# Changing a two-helix minibinder against a Crp/Fnr family regulator

The surface this binder covers is mostly helical, a stretch of hydrophobic side chains bordered by polar and acidic ones. It belongs to a Crp/Fnr family transcriptional regulator from Candidatus Puniceispirillum marinum. All structures and binding outcomes here are computational predictions, and none comes from an assay.

Target sequence, possibly a single domain: MEFQIMVASNVIAEYLDLVRSLDNLNNHLGISHLTASETAILLAIAYNELSSGANTSLADLTLSKTDIRLIPRATLFRCLRTLTEKSLIKHVGNKRSGQYCLG

Starting binder, 76 residues: NLKSELRKLKEAVDRVIDKRIKSKKGKKKNKKKARKKMLIQFLKMKKQLESQRDQVLELIKEVRKKKKKEKKKKND

The two are predicted to dock like this:
């Protein structure tokens, strides 16, 4: 029992070190202050831009196969506004276009 | 085996952190492109962390089960 507890404690310690490293990366990327919804939206926009060079439309976010589609529409707009105000994303075209990219 | 997988992922995260620090020191124009690339690396690592978290939780449950069985044996 004591040996098995020591092994589990070592695994837990490695896991916590990893969590701390990811939190540090979050800080170095300047996104540590974002909510979970804001972070998910930002990363979806970043992924689409880096993988295909495309803007992300509002429709892309609402039809996503990820947890983003579960975000209420009012919350989605609020998150996009916050990310835009923080210059992490930018709106492309006119105000009705619903197109976003990294800022 | 799980311990080694956790360590490997931590080392990968630390390497990305080092790259981010170096990119802030050296250049002004390339900083935006480097930041965007690092955001996608962060997403990949976060998804891998979620999988490893579930494995850690299973390990904890198995240790608790063994502890309960040994306590029951002592009482008998």
């Amino acid at each position: 029992m004591e040996f098995q507890i020591m092994v589990a404690s070592n695994v837990i310690a490695e896991y916590l070190d990893l969590v701390r490293s990811l939190d540090n990366l979050n800080n170095h990327l300047g996104i540590s202050h974002l909510t979970a919804s804001e972070t998910a939206i930002l990363l979806a926009i970043a992924y689409n831009e880096l993988s295909s060079g495309a803007n992300t439309s509002l429709a892309d976010l609402t039809l996503s196969k990820t947890d983003i589609r579960l975000i209420p529409r009012a919350t989605l707009f609020r998150c996009l506004r916050t990310l835009t105000e923080k210059s992490l994303i930018k709106h492309v075209g006119n105000k009705r276009s619903g197109q976003y990219c990294l800022g | 085996n799980l311990k080694s997988e956790l360590r490997k992922l931590k080392e990968a995260v630390d390497r990305v952190i080092d790259k981010r620090i170096k990119s802030k020191k050296g250049k002004k124009k390339n900083k935006k492109k480097a930041r965007k690339k690092m955001l996608i690396q962060f997403l990949k690592m976060k998804k891998q962390l979620e999988s490893q978290r579930d494995q850690v939780l299973e390990l904890i449950k198995e240790v608790r089960k063994k502890k309960k069985k040994e306590k029951k044996k002592k009482n008998d």

Each mutant is compared with the parent sequence, meaning the best design so far.

## L43F

Binder Leu43, in helix 2, rests against the target's Leu43 and Tyr47. What does L43F do?

Predicted affinity rises, and this mutant becomes the parent sequence. Phe43 lies against target Leu42, Leu43 and Ala46, while binder Lys32 loses a hydrogen bond to the backbone of target Gly103. The broader ring probably fills this hydrophobic patch better.

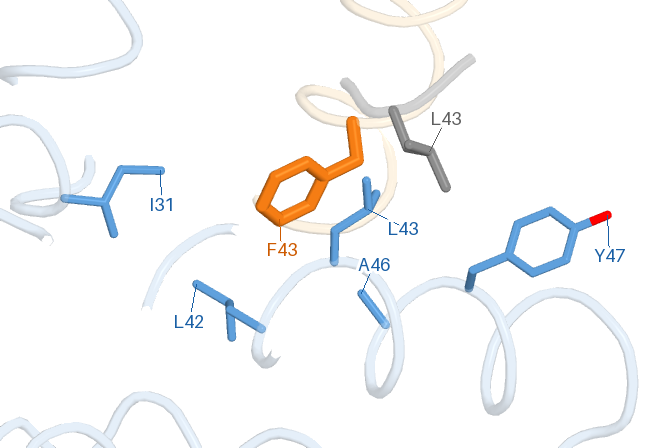
L43F near target Leu42, Leu43, Ala46 and Tyr47, with the old side chain gray, the new one orange and target residues blue. The close-ups each come from a single predicted structure, whose polar contacts are dashed; some don't hold up in repeat predictions, and the text doesn't count them.

## K10N

Binder Lys10, in helix 1, lies along target Asp17 and Leu18. How does K10N fare?

It is expected to hurt badly, and the model cannot place the binder reliably. Asparagine probably lacks both the reach to cover Leu18 and the positive charge that suits Asp17.

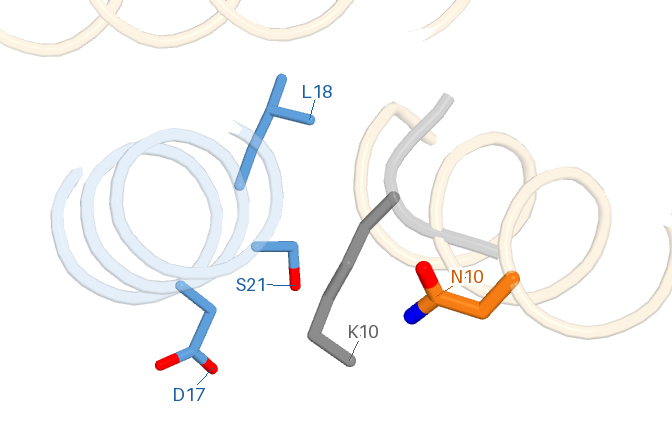
K10N, overlaid on the parent's pose, with target Asp17, Leu18 and Ser21.

## K3A

Near the start of helix 1, binder Lys3 touches target Glu14. What follows from K3A?

The change is predicted to be neutral and is not kept. Ala3 touches target Val11 instead, so the lysine's contact seems dispensable.

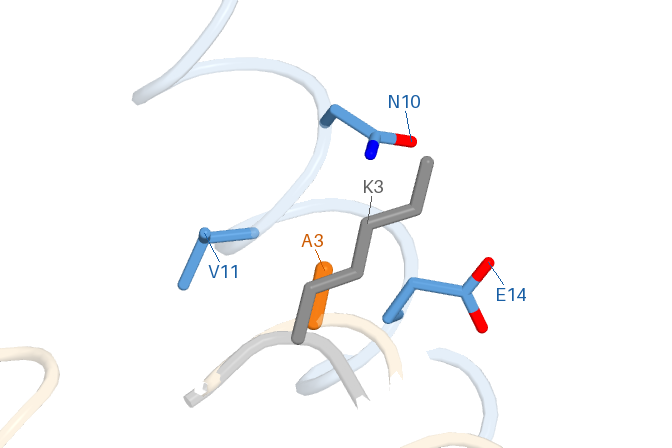
K3A beside target Asn10, Val11 and Glu14.

## F43I

Binder Phe43 covers target Leu42, Leu43 and Ala46. What happens with F43I?

Predicted affinity falls, so Phe43 stays. Isoleucine keeps target Leu43 and Ala46 but misses Leu42, and binder Leu39 loses target Leu29 and Ile31. Like the original leucine, it may be too small for the patch.

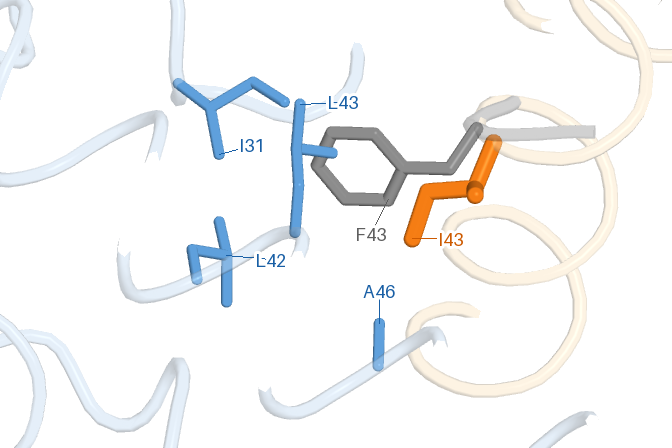
F43I among target Ile31, Leu42, Leu43 and Ala46.

## L9Y, V13N, I21Y and L49I

Binder Leu9 touches target Leu18; Val13 meets Ser21, Leu22 and Leu25; Ile21 meets His28; and Leu49 covers Tyr15, Leu18, Val19 and Leu22. How do L9Y, V13N, I21Y and L49I fare together?

The calculation strongly disfavors them and finds no dependable binding arrangement. A polar asparagine among the target's leucines is one possible cause, though no change is tested alone.

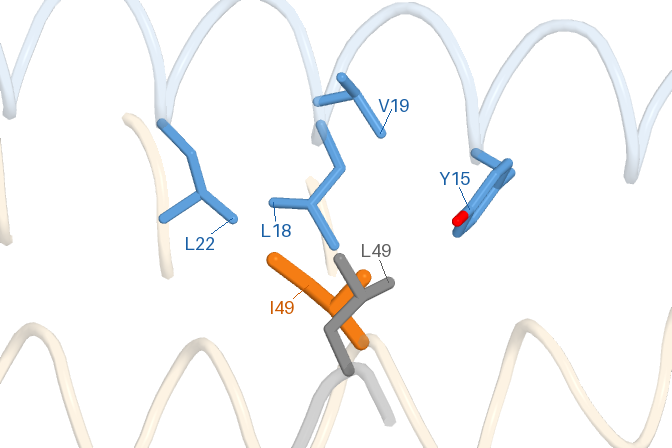
L49I with target Tyr15, Leu18, Val19 and Leu22.

## K3Y, K10Y, L39M and V56T

Binder Lys3 touches target Glu14, Lys10 meets Asp17 and Leu18, Leu39 meets Leu29 and Ile31, and Val56 meets Tyr15. What comes of K3Y, K10Y, L39M and V56T?

Predicted affinity falls steeply, and the binder's placement becomes uncertain. Losing the charge at position 10 may contribute, as it may in K10N.

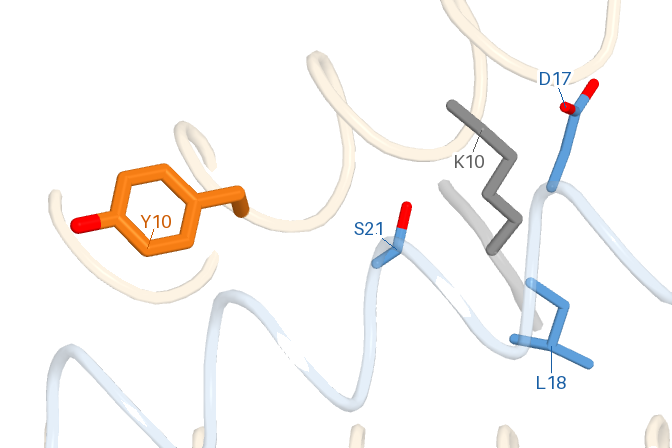
K10Y, overlaid on the parent's pose, near target Asp17, Leu18 and Ser21.

## L9F, V13I, K32Q and F43M

Binder Leu9 and Val13 cover target Leu18, Ser21, Leu22 and Leu25. Lys32 grazes target Gly103, and Phe43 meets Leu42, Leu43 and Ala46. What do L9F, V13I, K32Q and F43M do?

They are predicted to be highly deleterious, with no trustworthy complex. Crowding along helix 1 or losing the ring at 43 could be responsible.

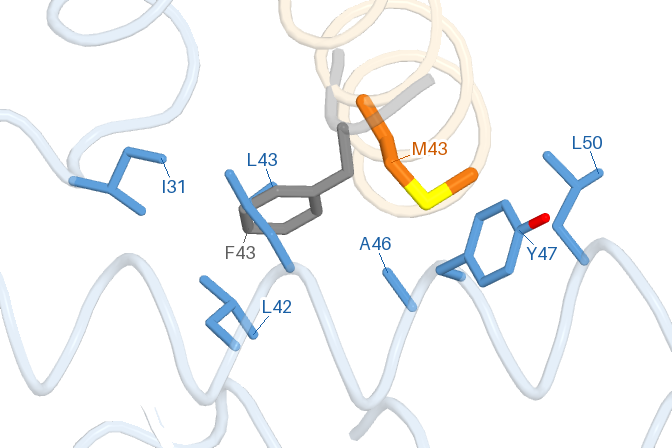
F43M near target Ile31, Leu42, Leu43, Ala46 and Tyr47.

## K32Y

Binder Lys32, in helix 2, only brushes target Gly103. What is the effect of K32Y?

It is expected to hurt greatly, leaving the binder without a reliable position. So faint an original contact does not explain the loss.

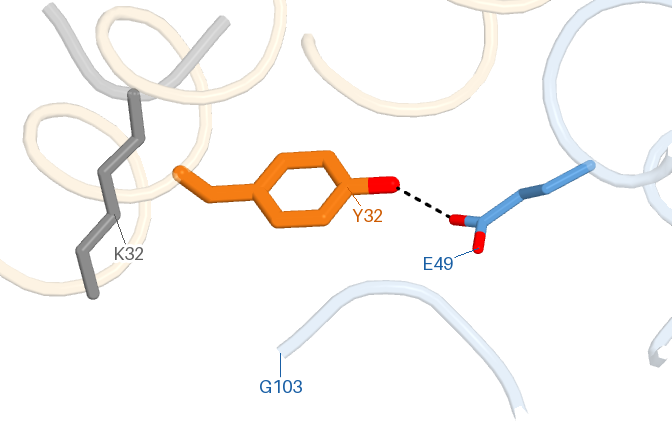
K32Y beside target Glu49 and Gly103.

## L2V

Binder Leu2 rests on target Val11. How does L2V compare?

Predicted affinity is essentially unchanged, and Leu2 stays. Valine only just reaches Val11, and some helix 2 contacts rearrange. This end of helix 1 appears tolerant of a smaller side chain.

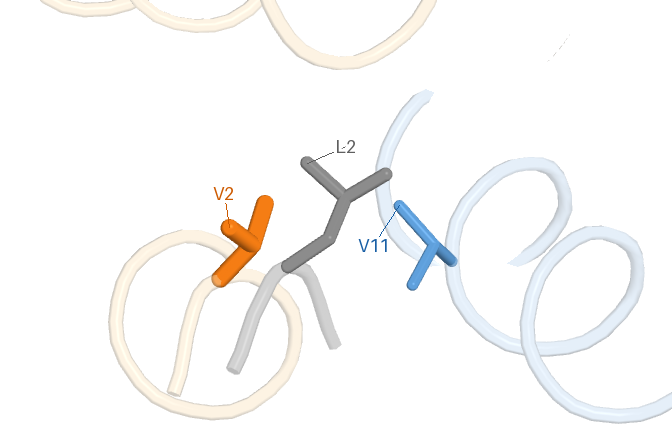
L2V next to target Val11.

## K10W, V13L, I17V and I21S

Along helix 1, binder Lys10 touches target Asp17 and Leu18; Val13 meets Ser21, Leu22 and Leu25; Ile17 meets Asn24, Leu25 and His28; and Ile21 also meets His28. What follows from K10W, V13L, I17V and I21S?

The set is heavily disfavored by the calculation, and the docking is unreliable. Position 10 again loses its charge, though the other changes may share the blame.

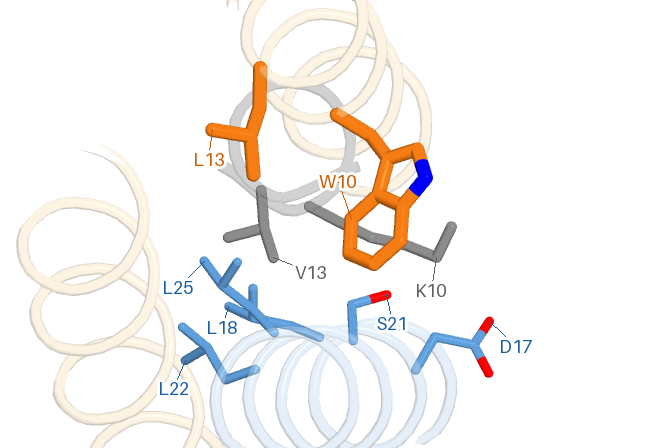
K10W and V13L, overlaid on the parent's pose, with target Asp17, Leu18, Ser21, Leu22 and Leu25.

## L6A, L9F and L39F

Binder Leu6 lies against target Glu14 and Tyr15, Leu9 against Leu18, and Leu39 against Leu29 and Ile31. How do L6A, L9F and L39F fare?

Predicted affinity drops sharply, and no convincing complex emerges. Alanine may leave a gap, or the rings may crowd places that suit leucine.

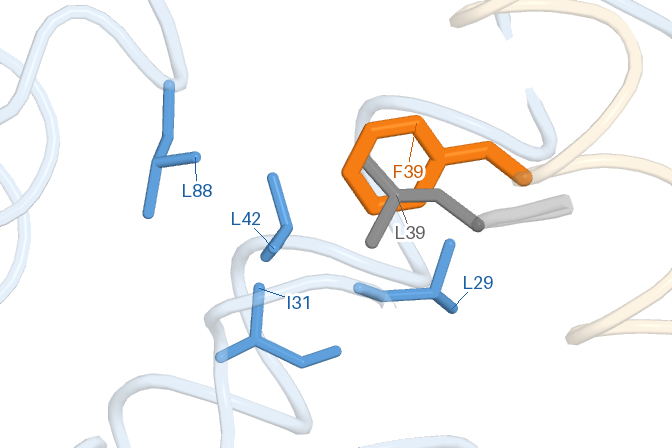
L39F among target Leu29, Ile31, Leu42 and Leu88.

## K44L

Binder Lys44, in helix 2, touches target Leu50. What does K44L do?

It is predicted to be neutral and is not carried forward. Leucine touches the same residue, so the lysine's hydrocarbon stem may already serve as well.

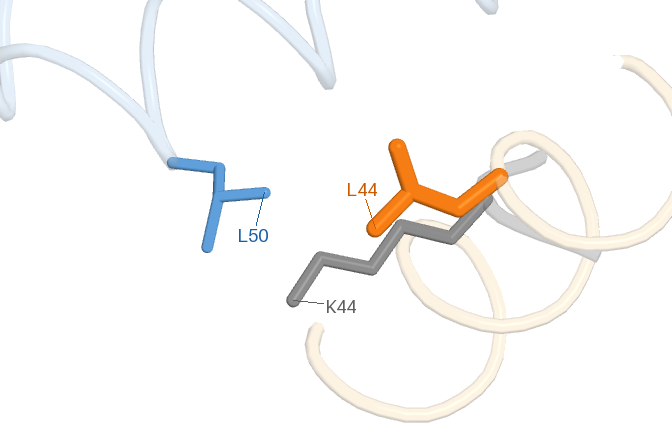
K44L beside target Leu50.

## R7A, K10E and E70V

Binder Arg7 forms a salt bridge with target Glu14, Lys10 meets Asp17 and Leu18, and Glu70 grazes Met1. What happens with R7A, K10E and E70V?

They are expected to hurt severely, and the model settles on no reliable arrangement. Removing positive charge and adding a carboxylate beside the target's Glu14 and Asp17 plausibly turns attraction into repulsion.

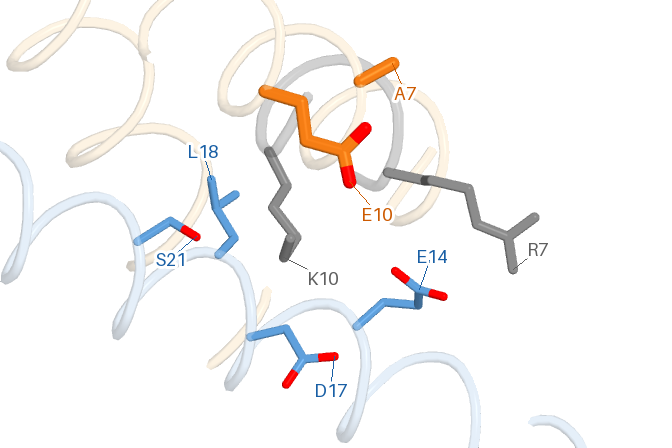
K10E and R7A, overlaid on the parent's pose, near target Glu14, Asp17, Leu18 and Ser21.

## D76Q

Binder Asp76, in the C-terminal tail, has no lasting contact with the target. What comes of D76Q?

The change is predicted to be beneficial and enters the parent sequence. Gln76 makes no lasting contact either, so the contacts do not explain the gain.

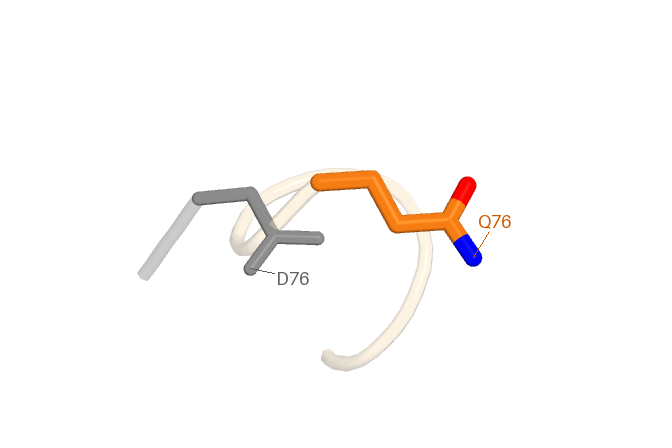
D76Q, with the old binder overlaid on the new pose and no target residue near enough to draw.

## L6H, K10Q, I17F and F42W

Binder Leu6 touches target Glu14 and Tyr15, Lys10 meets Asp17 and Leu18, and Ile17 meets Asn24 and Leu25. Phe42 sits among target Leu22, Leu25, Asn26, Leu29 and Ile31. How do L6H, K10Q, I17F and F42W fare?

Predicted affinity falls a long way, with the binder's position left in doubt. Tryptophan may overfill the pocket, and position 10 is again uncharged, but these effects cannot be separated.

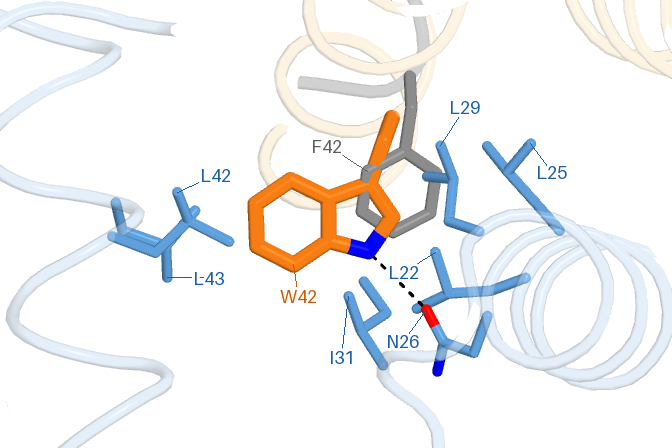
F42W with target Leu22, Leu25, Asn26, Leu29 and Ile31.

## M38Q, I40A and V63T

In helix 2, binder Met38 lightly touches target Leu29, Ile40 brushes Leu50 and Leu102, and Val63 grazes Ile5 and Ala8. What follows from M38Q, I40A and V63T?

The calculation favors the set, and all three join the parent sequence. Ala40 sits against target Ala46 and Leu50, while Gln38 and Thr63 hold no steady contact. The binder shifts: helix 1 gains contacts with target Val11, His28 and Leu29, and Phe42 loses Leu22, Leu25 and Asn26. A smaller residue at 40 may allow a closer approach, though it is not tested alone.

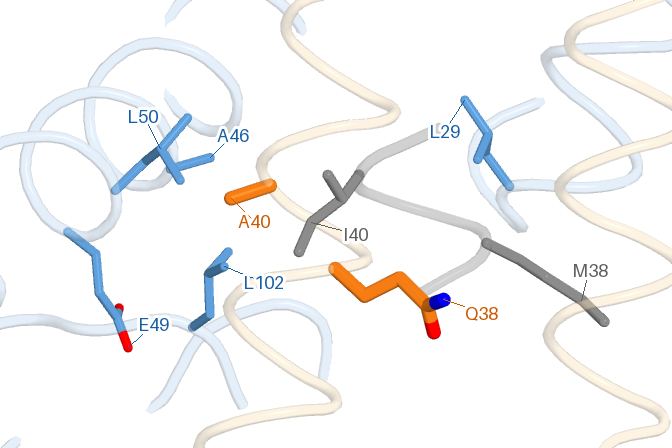
I40A and M38Q near target Leu29, Ala46, Leu50 and Leu102.

## K3A, K10R, I17T and R20A

Binder Lys3 touches target Asn10 and Glu14; Lys10 meets Asp17 and Leu18; Ile17 meets Asn24, Leu25 and His28; and Arg20 meets His28 and Leu29. What do K3A, K10R, I17T and R20A do?

Together they are expected to help, and all are carried forward. Arg10 forms a salt bridge with target Glu14 and still covers Leu18. Thr17 keeps His28, while Ala3 and Ala20 make only faint contact. The binder shifts again, and its Gln38 and Arg35 reach target Leu29. Arginine preserves a long, positive side chain at 10, which probably suits this spot, but the gain belongs to the set.

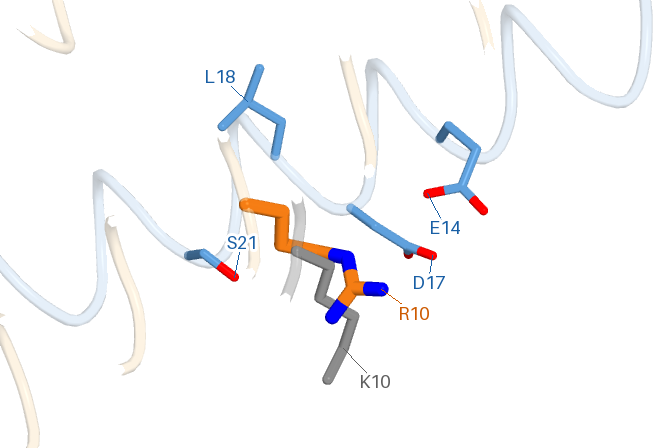
K10R beside target Glu14, Asp17, Leu18 and Ser21.

## R35F and L49A

Binder Arg35 hydrogen-bonds to the backbone of target Leu29, and Leu49 covers Tyr15, Leu18, Val19 and Leu22. How do R35F and L49A compare?

Predicted affinity rises, and both enter the parent sequence. Phe35 lies against target Leu29 and Leu88, and binder Leu39 gains target Leu42. Ala49 retains only light contact, and Arg10 loses its salt bridge. The new hydrophobic packing may outweigh those losses, although neither change is isolated.

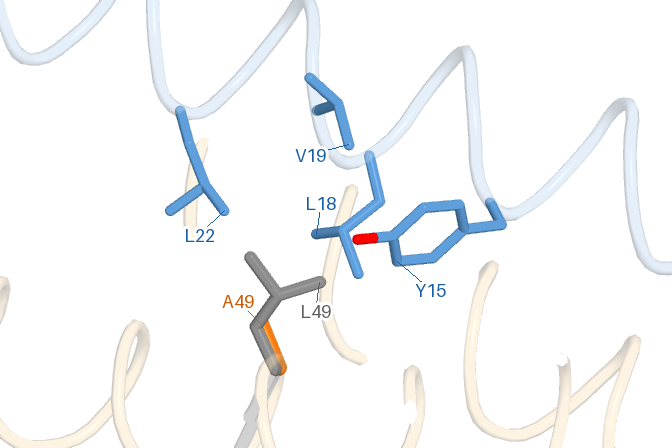
L49A with target Tyr15, Leu18, Val19 and Leu22.

## L39F, A49K, R53Y and L59M

Binder Leu39 touches target Leu42, Leu43 and Ala46; Ala49 skims Tyr15, Leu18 and Leu22; Arg53 meets Tyr15; and Leu59 meets Ala8 and Val11. What happens with L39F, A49K, R53Y and L59M?

They are predicted to be strongly deleterious, with no dependable placement, and are dropped. Lysine may bury a charge among leucines, and Phe39, present in an earlier disfavored set, may be too bulky.

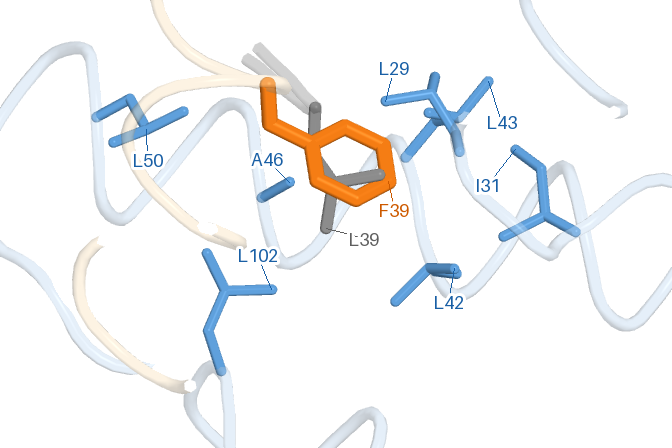
L39F near target Leu29, Ile31, Leu42, Leu43 and Ala46.

## What this target wants from a binder

The best design overall is the mutant made with R35F and L49A. Its predicted binding is far better than the starting binder's, and its interface is modelled with confidence.

Final sequence: NLASELRKLREAVDRVTDKAIKSKKGKKKNKKKAFKKQLAQFFKMKKQAESQRDQVLELIKETRKKKKKEKKKKNQ

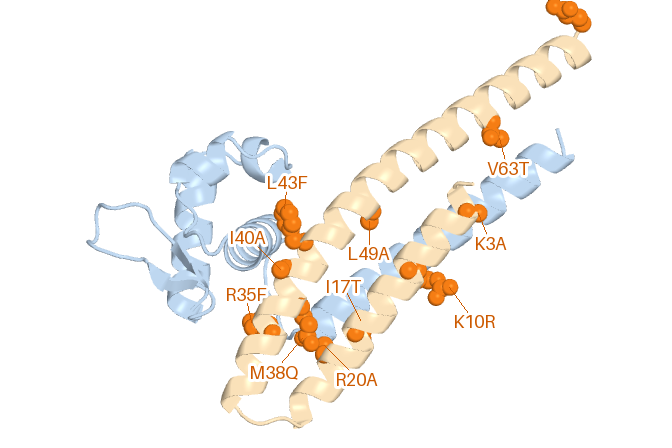
The final complex, with the target pale blue, the binder pale orange and side chains that differ from the start as orange spheres.

The predictions favor a hydrophobic center on helix 2. Binder Phe42 again sits among target Leu22, Leu25, Asn26, Leu29 and Ile31, and Leu39 covers Leu42, Leu43 and Ala46. Phe43, now against target Leu43, Ala44, Tyr47 and Thr66, is favored over both leucine and isoleucine. A ring at 35 and alanines at 40 and 49 have support only as parts of sets.

On helix 1, the favored designs keep aliphatic Leu6, Leu9 and Val13 against the target's stripe from Val11 to Leu25, and a long, positive side chain at 10, by target Asp17 and Leu18. Around the edges, binder Asp14 hydrogen-bonds to target Ser21, Lys36 pairs with Glu49, and Lys32 reaches the Gly103 backbone. Positions 2, 3 and 44 tolerate the single changes tried.

The calculation argues most directly against asparagine at 10, tyrosine at 32 and isoleucine at 43. Other uncharged or acidic residues at 10, larger rings at 9, 39 or 42, and replacements for Val13 appear only in disfavored combinations, so the case against each is less certain.